Interviewer: The target is a methylated-DNA--protein-cysteine methyltransferase-related protein from Spirochaetales.

Target sequence: MTELTARIIEEIRAVPPGRVASYGEIARRAGNPRGARQVVRVLHSYSASCNLPWHRILGKDGKIRLPPGGGLEDQAALLSGEGIELKVSRNGEEIRVDMGRYGGITP

Starting minibinder sequence: QNYRNKAFIEFLKKNLRKVKRKLRRKEIRGEITKRERKFLKLAEKVLKRLEGENGEEFFKKLRKNGLHHKLFRLILKFLNIR

Here is the predicted structure of the unmutated complex.
Amino acid sequence: MTELTARIIEEIRAVPPGRVASYGEIARRAGNPRGARQVVRVLHSYSASCNLPWHRILGKDGKIRLPPGGGLEDQAALLSGEGIELKVSRNGEEIRVDMGRYGGITP
Amino acid sequence: QNYRNKAFIEFLKKNLRKVKRKLRRKEIRGEITKRERKFLKLAEKVLKRLEGENGEEFFKKLRKNGLHHKLFRLILKFLNIR
Repeated sequence: MTELTARIIEEIRAVPPGRVASYGEIARRAGNPRGARQVVRVLHSYSASCNLPWHRILGKDGKIRLPPGGGLEDQAALLSGEGIELKVSRNGEEIRVDMGRYGGITP
Repeated sequence: QNYRNKAFIEFLKKNLRKVKRKLRRKEIRGEITKRERKFLKLAEKVLKRLEGENGEEFFKKLRKNGLHHKLFRLILKFLNIR
């Protein structure tokens, strides 16, 4: 495991229940501000093995990007269970989180 | 993965209780549609099974057929979560 990967993992773990962070914010906090794709790769590779709170990491627009039937509902249920309000499109296929309200990893 | 199932079950229970309350109010006011009455019956049946002693086993059956996703979306659409 590289030093950068370890820093990304620690920043992901630092997102508390009821809060969210963007991929770019995690990358910036890990010391690689252009590394949002690396954060996505770390989530894919390490979420299960390191038990990461992957559901708390979203794009900066707050859209849940996992497909319907492929994780969208699971991520939404996990976030809702932490008290995060969900914004749902009319057809139920697009779910967003208000990143301004629930983002910002300031204690 | 049991934590995802637990979160999903709790989401379903919480929101089916809301669906049931809203639809019963409409029924009392005489405003319930035929489609909504069918949804009320479904909500009552599913909630009873999820709250029962074998709720996790029942949820696993819902999940196997993808019915939990369909129910999730019907709930969100009905409750108009904003």

Designer: Every structure and outcome here is computed, with effects judged from a predicted interface rather than measured.

Interviewer: Does the binder bind the target better with R4K?

Designer: Yes, it's predicted to bind better, and this becomes the running best. Arg4, in the binder's first helix, rests against the target's Trp54 and forms a salt bridge with its Asp74. Lysine touches both but loses the bridge, and the binder's Phe8 loses contact with target Ala77. Those contacts don't explain the gain.

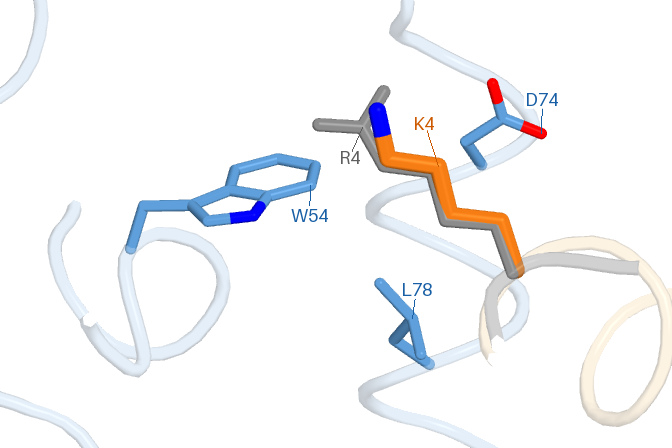
R4K beside target Trp54, Asp74 and Leu78, with the old side chain gray, the new one orange and the target's residues blue. In every panel, a dashed line is a polar contact in that particular model; some don't hold up in repeat predictions, and the text doesn't count them.

Interviewer: Does H69Y help or hurt?

Designer: Neither, in the prediction, so the running best stays. His69, in the binder's fourth helix, lies against the target's Gly69 and Glu73. Tyrosine meets the same residues, so the larger ring seems to add nothing.

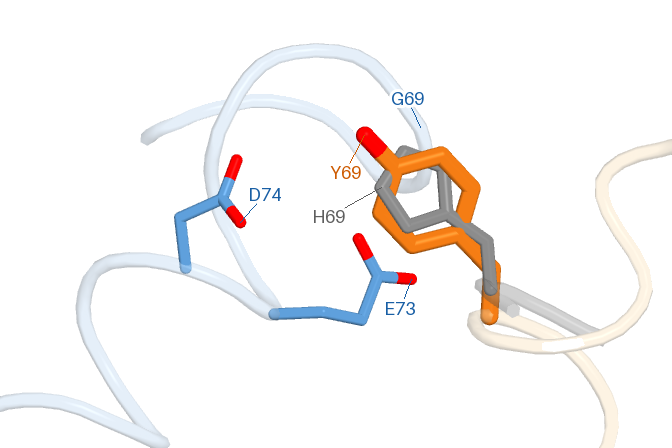
H69Y with target Gly69, Glu73 and Asp74.

Interviewer: Assume H69P is introduced instead. Is binding predicted to drop?

Designer: No, it's predicted to rise, and Pro69 joins the running best. It keeps the contacts with target Gly69 and Glu73, while the binder's Phe8 regains target Ala77. A compact, rigid ring may let the binder settle more snugly than histidine or tyrosine does.

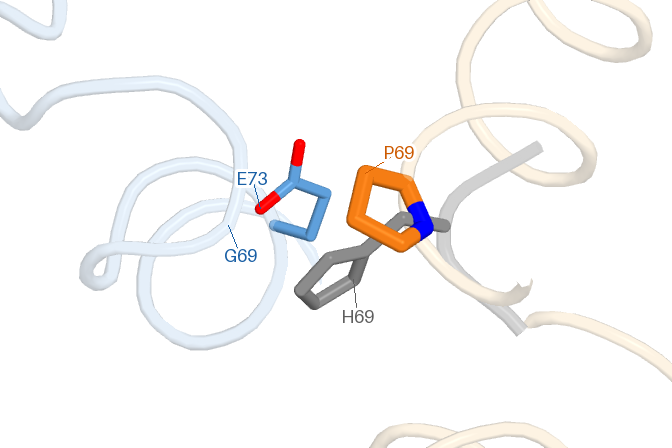
H69P with target Gly69 and Glu73.

Interviewer: Rate R73K/I75L/L76M as positive, negative or null for affinity.

Designer: Positive, by the prediction, and all three carry forward. In the fourth helix, Arg73 by now only grazes the target, whereas Lys73 makes a salt bridge with target Glu93. Met76 keeps leucine's contact with target Val88 but loses Ile95, and position 75 has no lasting contact either way. The binder's Phe72 also picks up target Leu72. The charge pair is a plausible contributor, but no mutation is isolated.

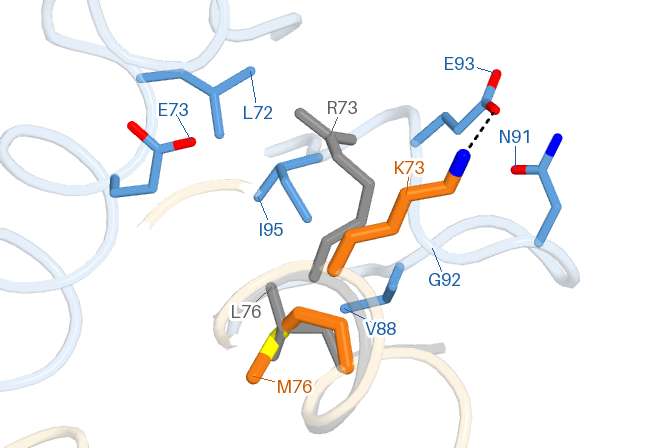
R73K and L76M near target Leu72, Val88, Glu93 and Ile95.

Interviewer: Is binding any better with F72Q?

Designer: No, it's predicted to be far worse, and the model cannot place the binder with confidence. The binder's Phe72 nestles among the target's Leu72, Glu73, Ala76 and Ile95. That patch is mostly hydrophobic, so polar glutamine is probably a poor substitute for the ring.

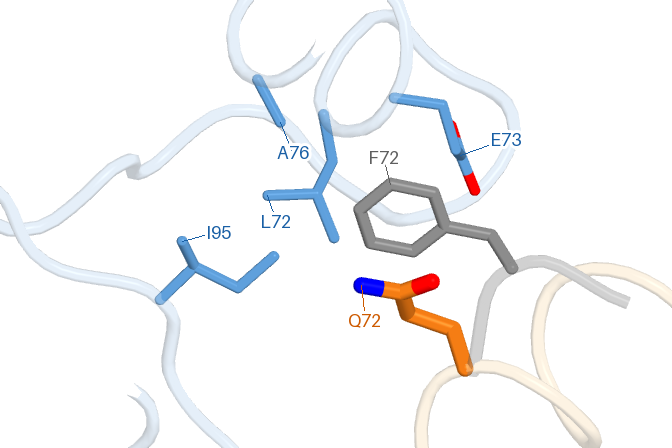
F72Q with target Leu72, Glu73, Ala76 and Ile95.

Interviewer: Does P69N/K73Q/N80I help or hurt?

Designer: It's predicted to hurt. Asn69 keeps target Glu73 but loses proline's contacts with the loop residues Pro68 and Gly69. Gln73 trades the salt bridge to target Glu93 for a hydrogen bond to Glu73, and the binder's Phe72 loses target Leu72. Ile80 sits against target Val88 and Arg90, where asparagine made only light contact, but that apparently doesn't compensate.

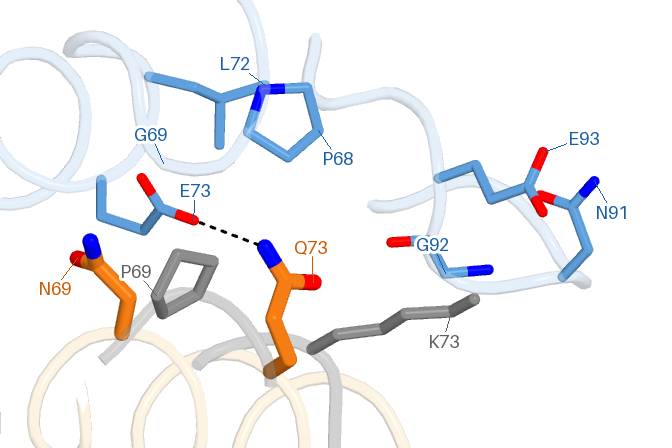
K73Q and P69N near target Pro68, Gly69, Glu73 and Glu93.

Interviewer: Suppose the binder carries Y3L. Is binding expected to drop?

Designer: Yes, it's predicted to drop. Tyr3, in the first helix, hydrogen-bonds to target Trp54 and leans on Leu78. Leucine has no hydroxyl for that bond and scarcely reaches Leu78, and the binder's Lys4 loses Trp54 too. Both tyrosine's reach and its polar tip seem useful.

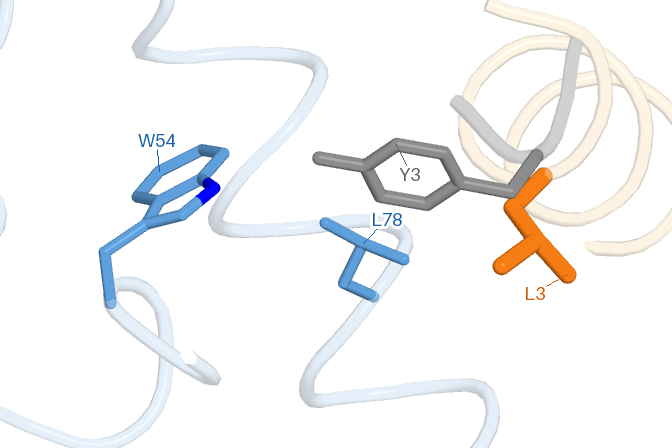
Y3L with target Trp54 and Leu78.

Interviewer: Is A7L/F8V/K73E positive, negative or null for affinity?

Designer: Strongly negative, most likely, with no reliable complex predicted. In the running best, Ala7 fits against target Ala77 and Leu78, and Phe8 against target Glu73 and Ala77. Leucine could crowd the first spot, valine could underfill the second, and glutamate in place of Lys73 could repel target Glu93. I can't separate those effects.

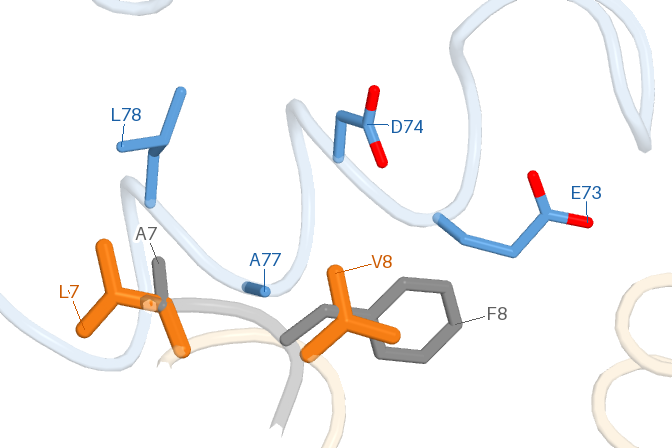
F8V and A7L with target Glu73, Asp74, Ala77 and Leu78.

Interviewer: Does K4L/R63A make the binder bind better?

Designer: No, the prediction is far worse, and the binder's placement becomes uncertain. Lys4 touches target Trp54 and Asp74, while Arg63, in the binder's third helix, forms a salt bridge with that aspartate. Removing both positive charges may leave it without a partner.

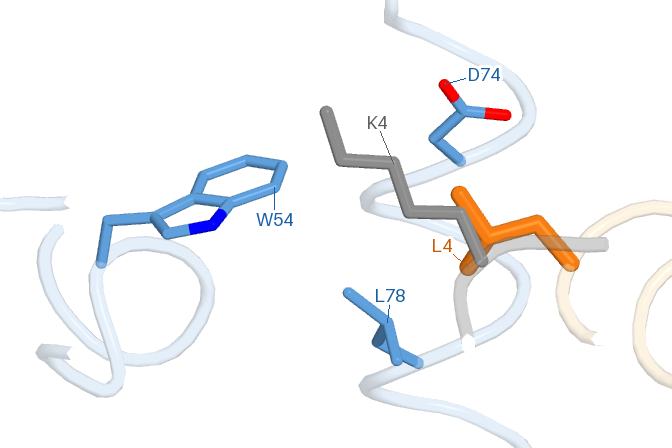
K4L with target Trp54, Asp74 and Leu78.

Interviewer: Does F8V/R63P help or hurt?

Designer: It's predicted to hurt badly, with no dependable binding arrangement. Valine shortens the side chain facing target Glu73 and Ala77. Proline cannot replace Arg63's salt bridge to target Asp74 and may disturb the third helix. Either mutation could be responsible.

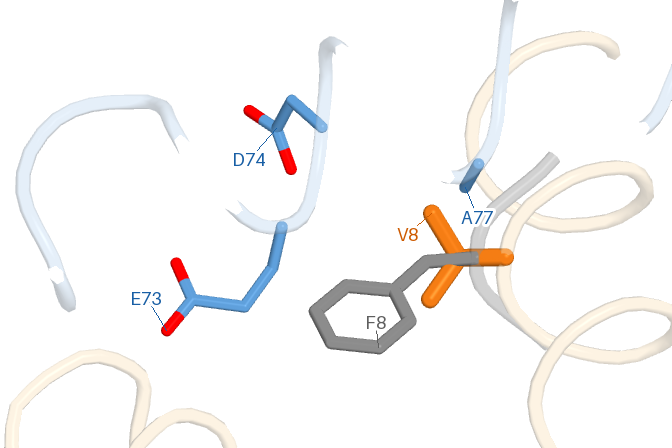
F8V with target Glu73, Asp74 and Ala77.

Interviewer: Assume F8L/R63A/F72A goes in. Is binding predicted to drop?

Designer: Yes, it's predicted to drop sharply, and the model is unsure where the binder sits. Alanines remove both the charge that pairs with target Asp74 and the ring that fills the patch by target Ala76 and Ile95. Against those losses, I can't judge leucine at position 8.

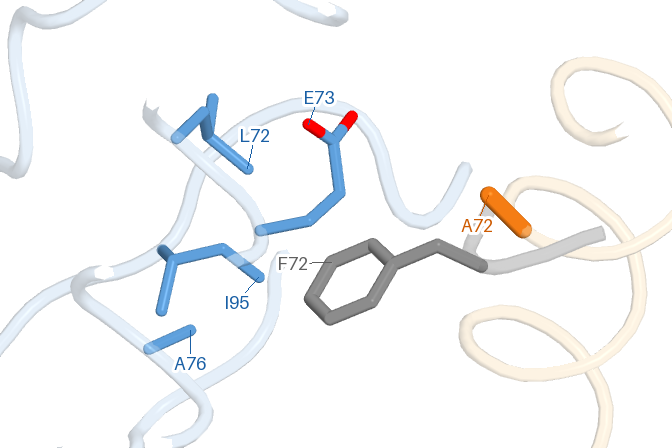
F72A, with the variant laid onto the earlier pose, near target Leu72, Glu73, Ala76 and Ile95.

Interviewer: Rate K4I as positive, negative or null for affinity.

Designer: Strongly negative, in the prediction. Isoleucine keeps no stable contact where lysine met target Trp54 and Asp74. The binder shifts, its Tyr3 loses the hydrogen bond to Trp54, and its Ala7 leaves target Leu78. Since arginine and lysine both hold this spot, I infer that it suits a long, positive side chain.

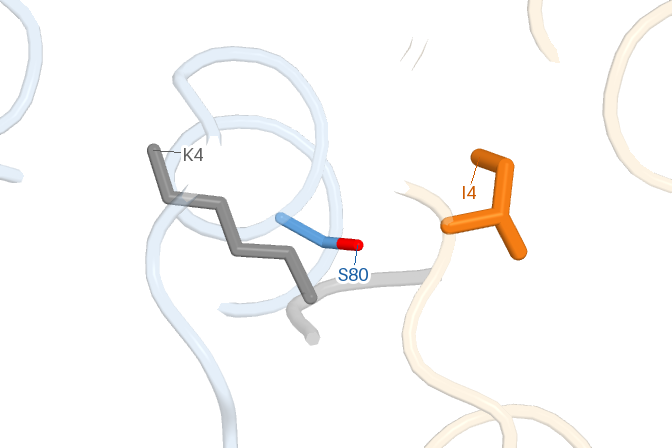
K4I, with the old binder laid onto the variant's pose, near target Ser80.

Interviewer: Does the binder bind better with Y3L/H68T?

Designer: No, it's predicted to bind worse. As with Y3L alone, position 3 loses its hydrogen bond to target Trp54 and most of its contact with Leu78, and the binder's Lys4 comes off Trp54. In the fourth helix, His68 only brushes target Gly69 and Glu73, and threonine loses even that. Y3L could account for the decline by itself.

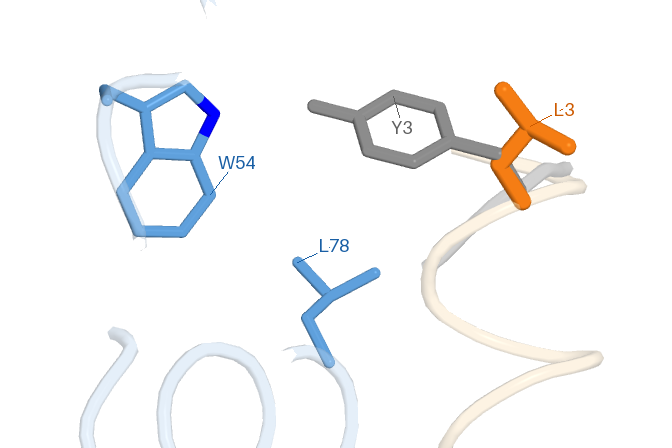
Y3L with target Trp54 and Leu78.

Interviewer: Does A7S help or hurt?

Designer: It hurts a great deal, according to the prediction. Serine keeps alanine's contact with target Leu78 but loses Ala77, and the binder's Phe72 loses target Leu72. A hydroxyl is probably costly to bury against this nonpolar surface, and serine also favors helices less than alanine does.

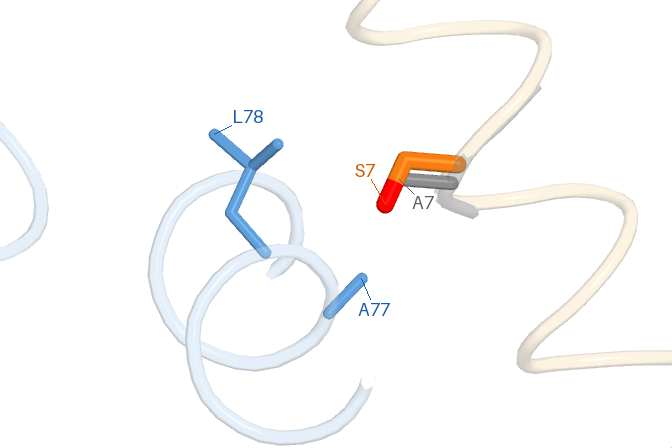
A7S with target Ala77 and Leu78.

Interviewer: Suppose R63S/H68F/N80R is introduced. Is binding expected to drop?

Designer: Yes, a large drop is predicted, and the binder adopts a different pose. Ser63 has no lasting contact in place of the salt bridge to target Asp74. Phe68 meets target Glu73, and Arg80 lies by target Gly92 and Glu93, but those contacts belong to the altered arrangement and don't show that either mutation helps.

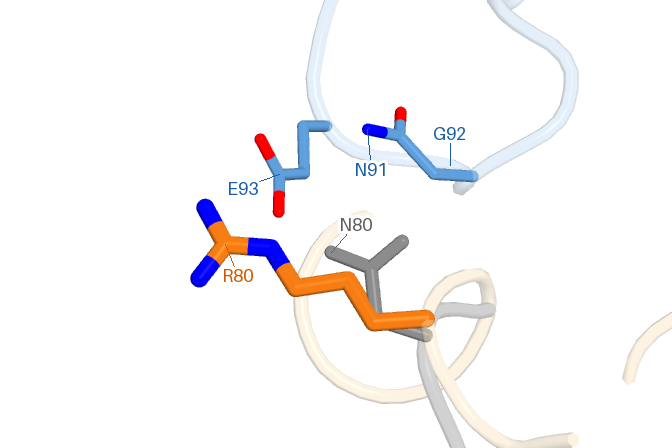
N80R, with the old binder laid onto the variant's pose, near target Asn91, Gly92 and Glu93.

Interviewer: Is R63K/N80I positive, negative or null for affinity?

Designer: Very negative, most likely, as the model finds no convincing placement. Lysine preserves the charge at position 63 but may lack arginine's reach or geometry for target Asp74. Isoleucine puts a hydrophobic group where Asn80 skims target Val88 and Ser89. Neither appears alone in any design, so the cause stays open.

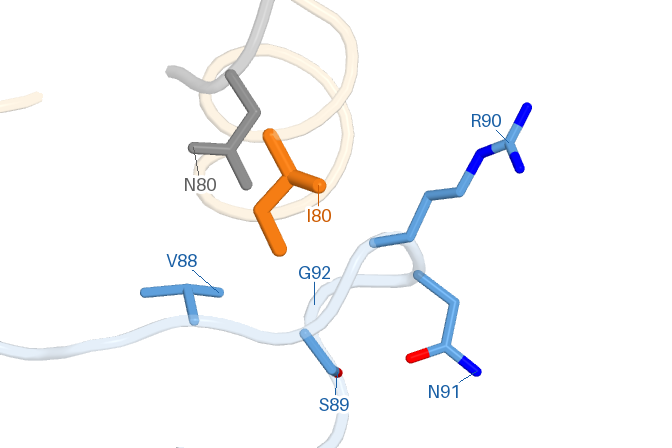
N80I, with the variant laid onto the earlier pose, beside the target loop from Val88 to Gly92.

Interviewer: Does the binder bind the target better with F8L/K13R?

Designer: Yes, it's predicted to bind better, and both mutations enter the running best. Leu8 keeps phenylalanine's contacts with target Glu73 and Ala77, and the binder's His68 now settles against that glutamate. Position 13, also in the first helix, has no regular target contact before or after. Leucine may allow a closer fit, though I can't credit it separately. Its presence here suggests that the alanines were the trouble in F8L/R63A/F72A.

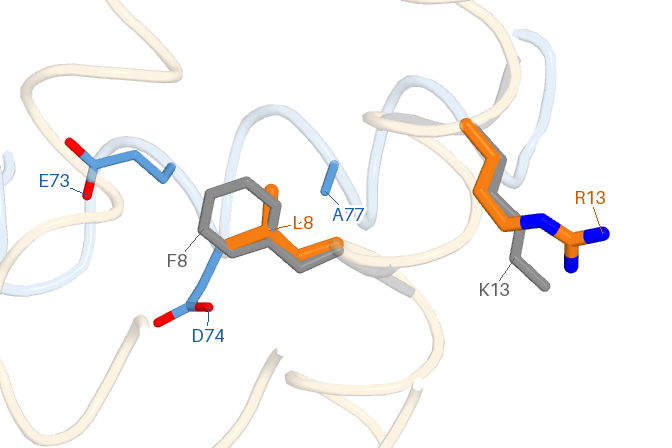
F8L and K13R, shown with target Glu73, Asp74 and Ala77.

Interviewer: Does H68V help or hurt?

Designer: Neither, as modelled, so His68 stays. Histidine rests on target Glu73, while the shorter valine hardly reaches it. That contact seems to contribute little.

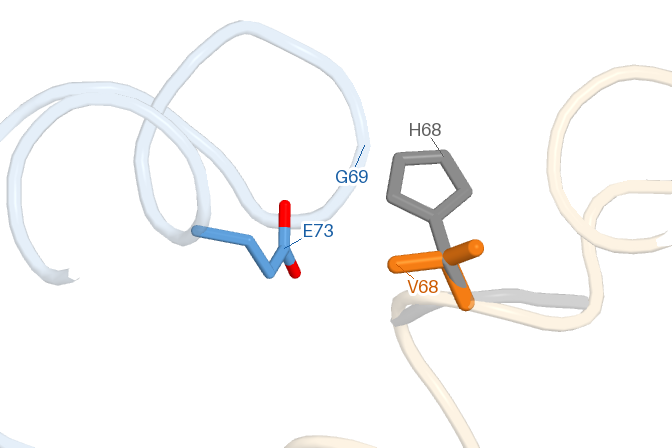
H68V with target Gly69 and Glu73.

Interviewer: Assume E10N/E27K/K70I is introduced. Is binding predicted to drop?

Designer: No, it's predicted to stay about level, and the running best is unchanged. Positions 10 and 27 in the first helix and 70 in the fourth make no sustained target contact with either set of side chains, which probably explains why altering their charges matters so little.

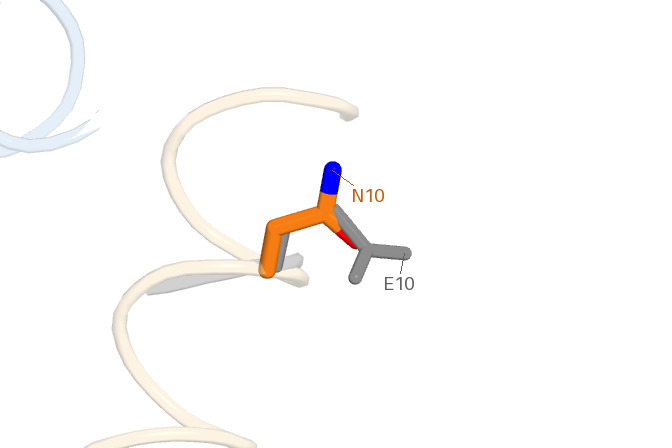
E10N, with no target residue close enough to be drawn.

Interviewer: Which design is best overall?

Designer: The one carrying R4K/F8L/K13R/H69P/R73K/I75L/L76M. It's predicted to bind far better than the start, with a confidently modelled interface.

Its sequence is: QNYKNKALIEFLRKNLRKVKRKLRRKEIRGEITKRERKFLKLAEKVLKRLEGENGEEFFKKLRKNGLHPKLFKLLMKFLNIR

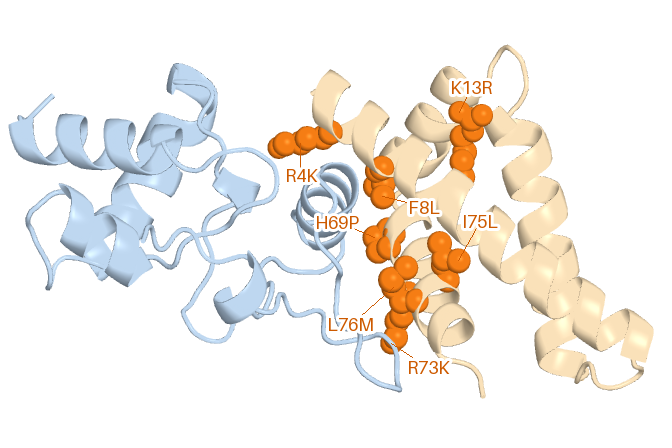
The whole final complex, with the target pale blue, the binder pale orange and side chains that differ from the start as orange spheres.

Interviewer: What does this target want from a binder?

Designer: The predictions favor close, mostly nonpolar packing against the target helix running from Leu72 to Ser80. The binder's first helix supplies a small Ala7 against target Ala77 and Leu78, with hydrophobic Leu8 and Phe11 alongside. Its fourth helix supplies a large ring, Phe72, for the patch around target Ala76 and Ile95, a compact Pro69 against the Pro68 and Gly69 loop, and Met76 against target Val88.

Around that core, they favor binder Tyr3 hydrogen-bonding to target Trp54, Lys4 reaching Trp54 and Asp74, and the positive Arg63 and Lys73 pairing with target Asp74 and Glu93 respectively. The evidence for positions 8, 63, 73 and 76 comes only from combined mutations, and Phe11 is never varied.

They argue against polar replacements at binder positions 7 and 72, branched hydrophobic residues at 3 and 4, and, less certainly, valine at 8 or any replacement of Arg63. Position 68 looks more forgiving, as do 10, 27 and 70, away from the interface.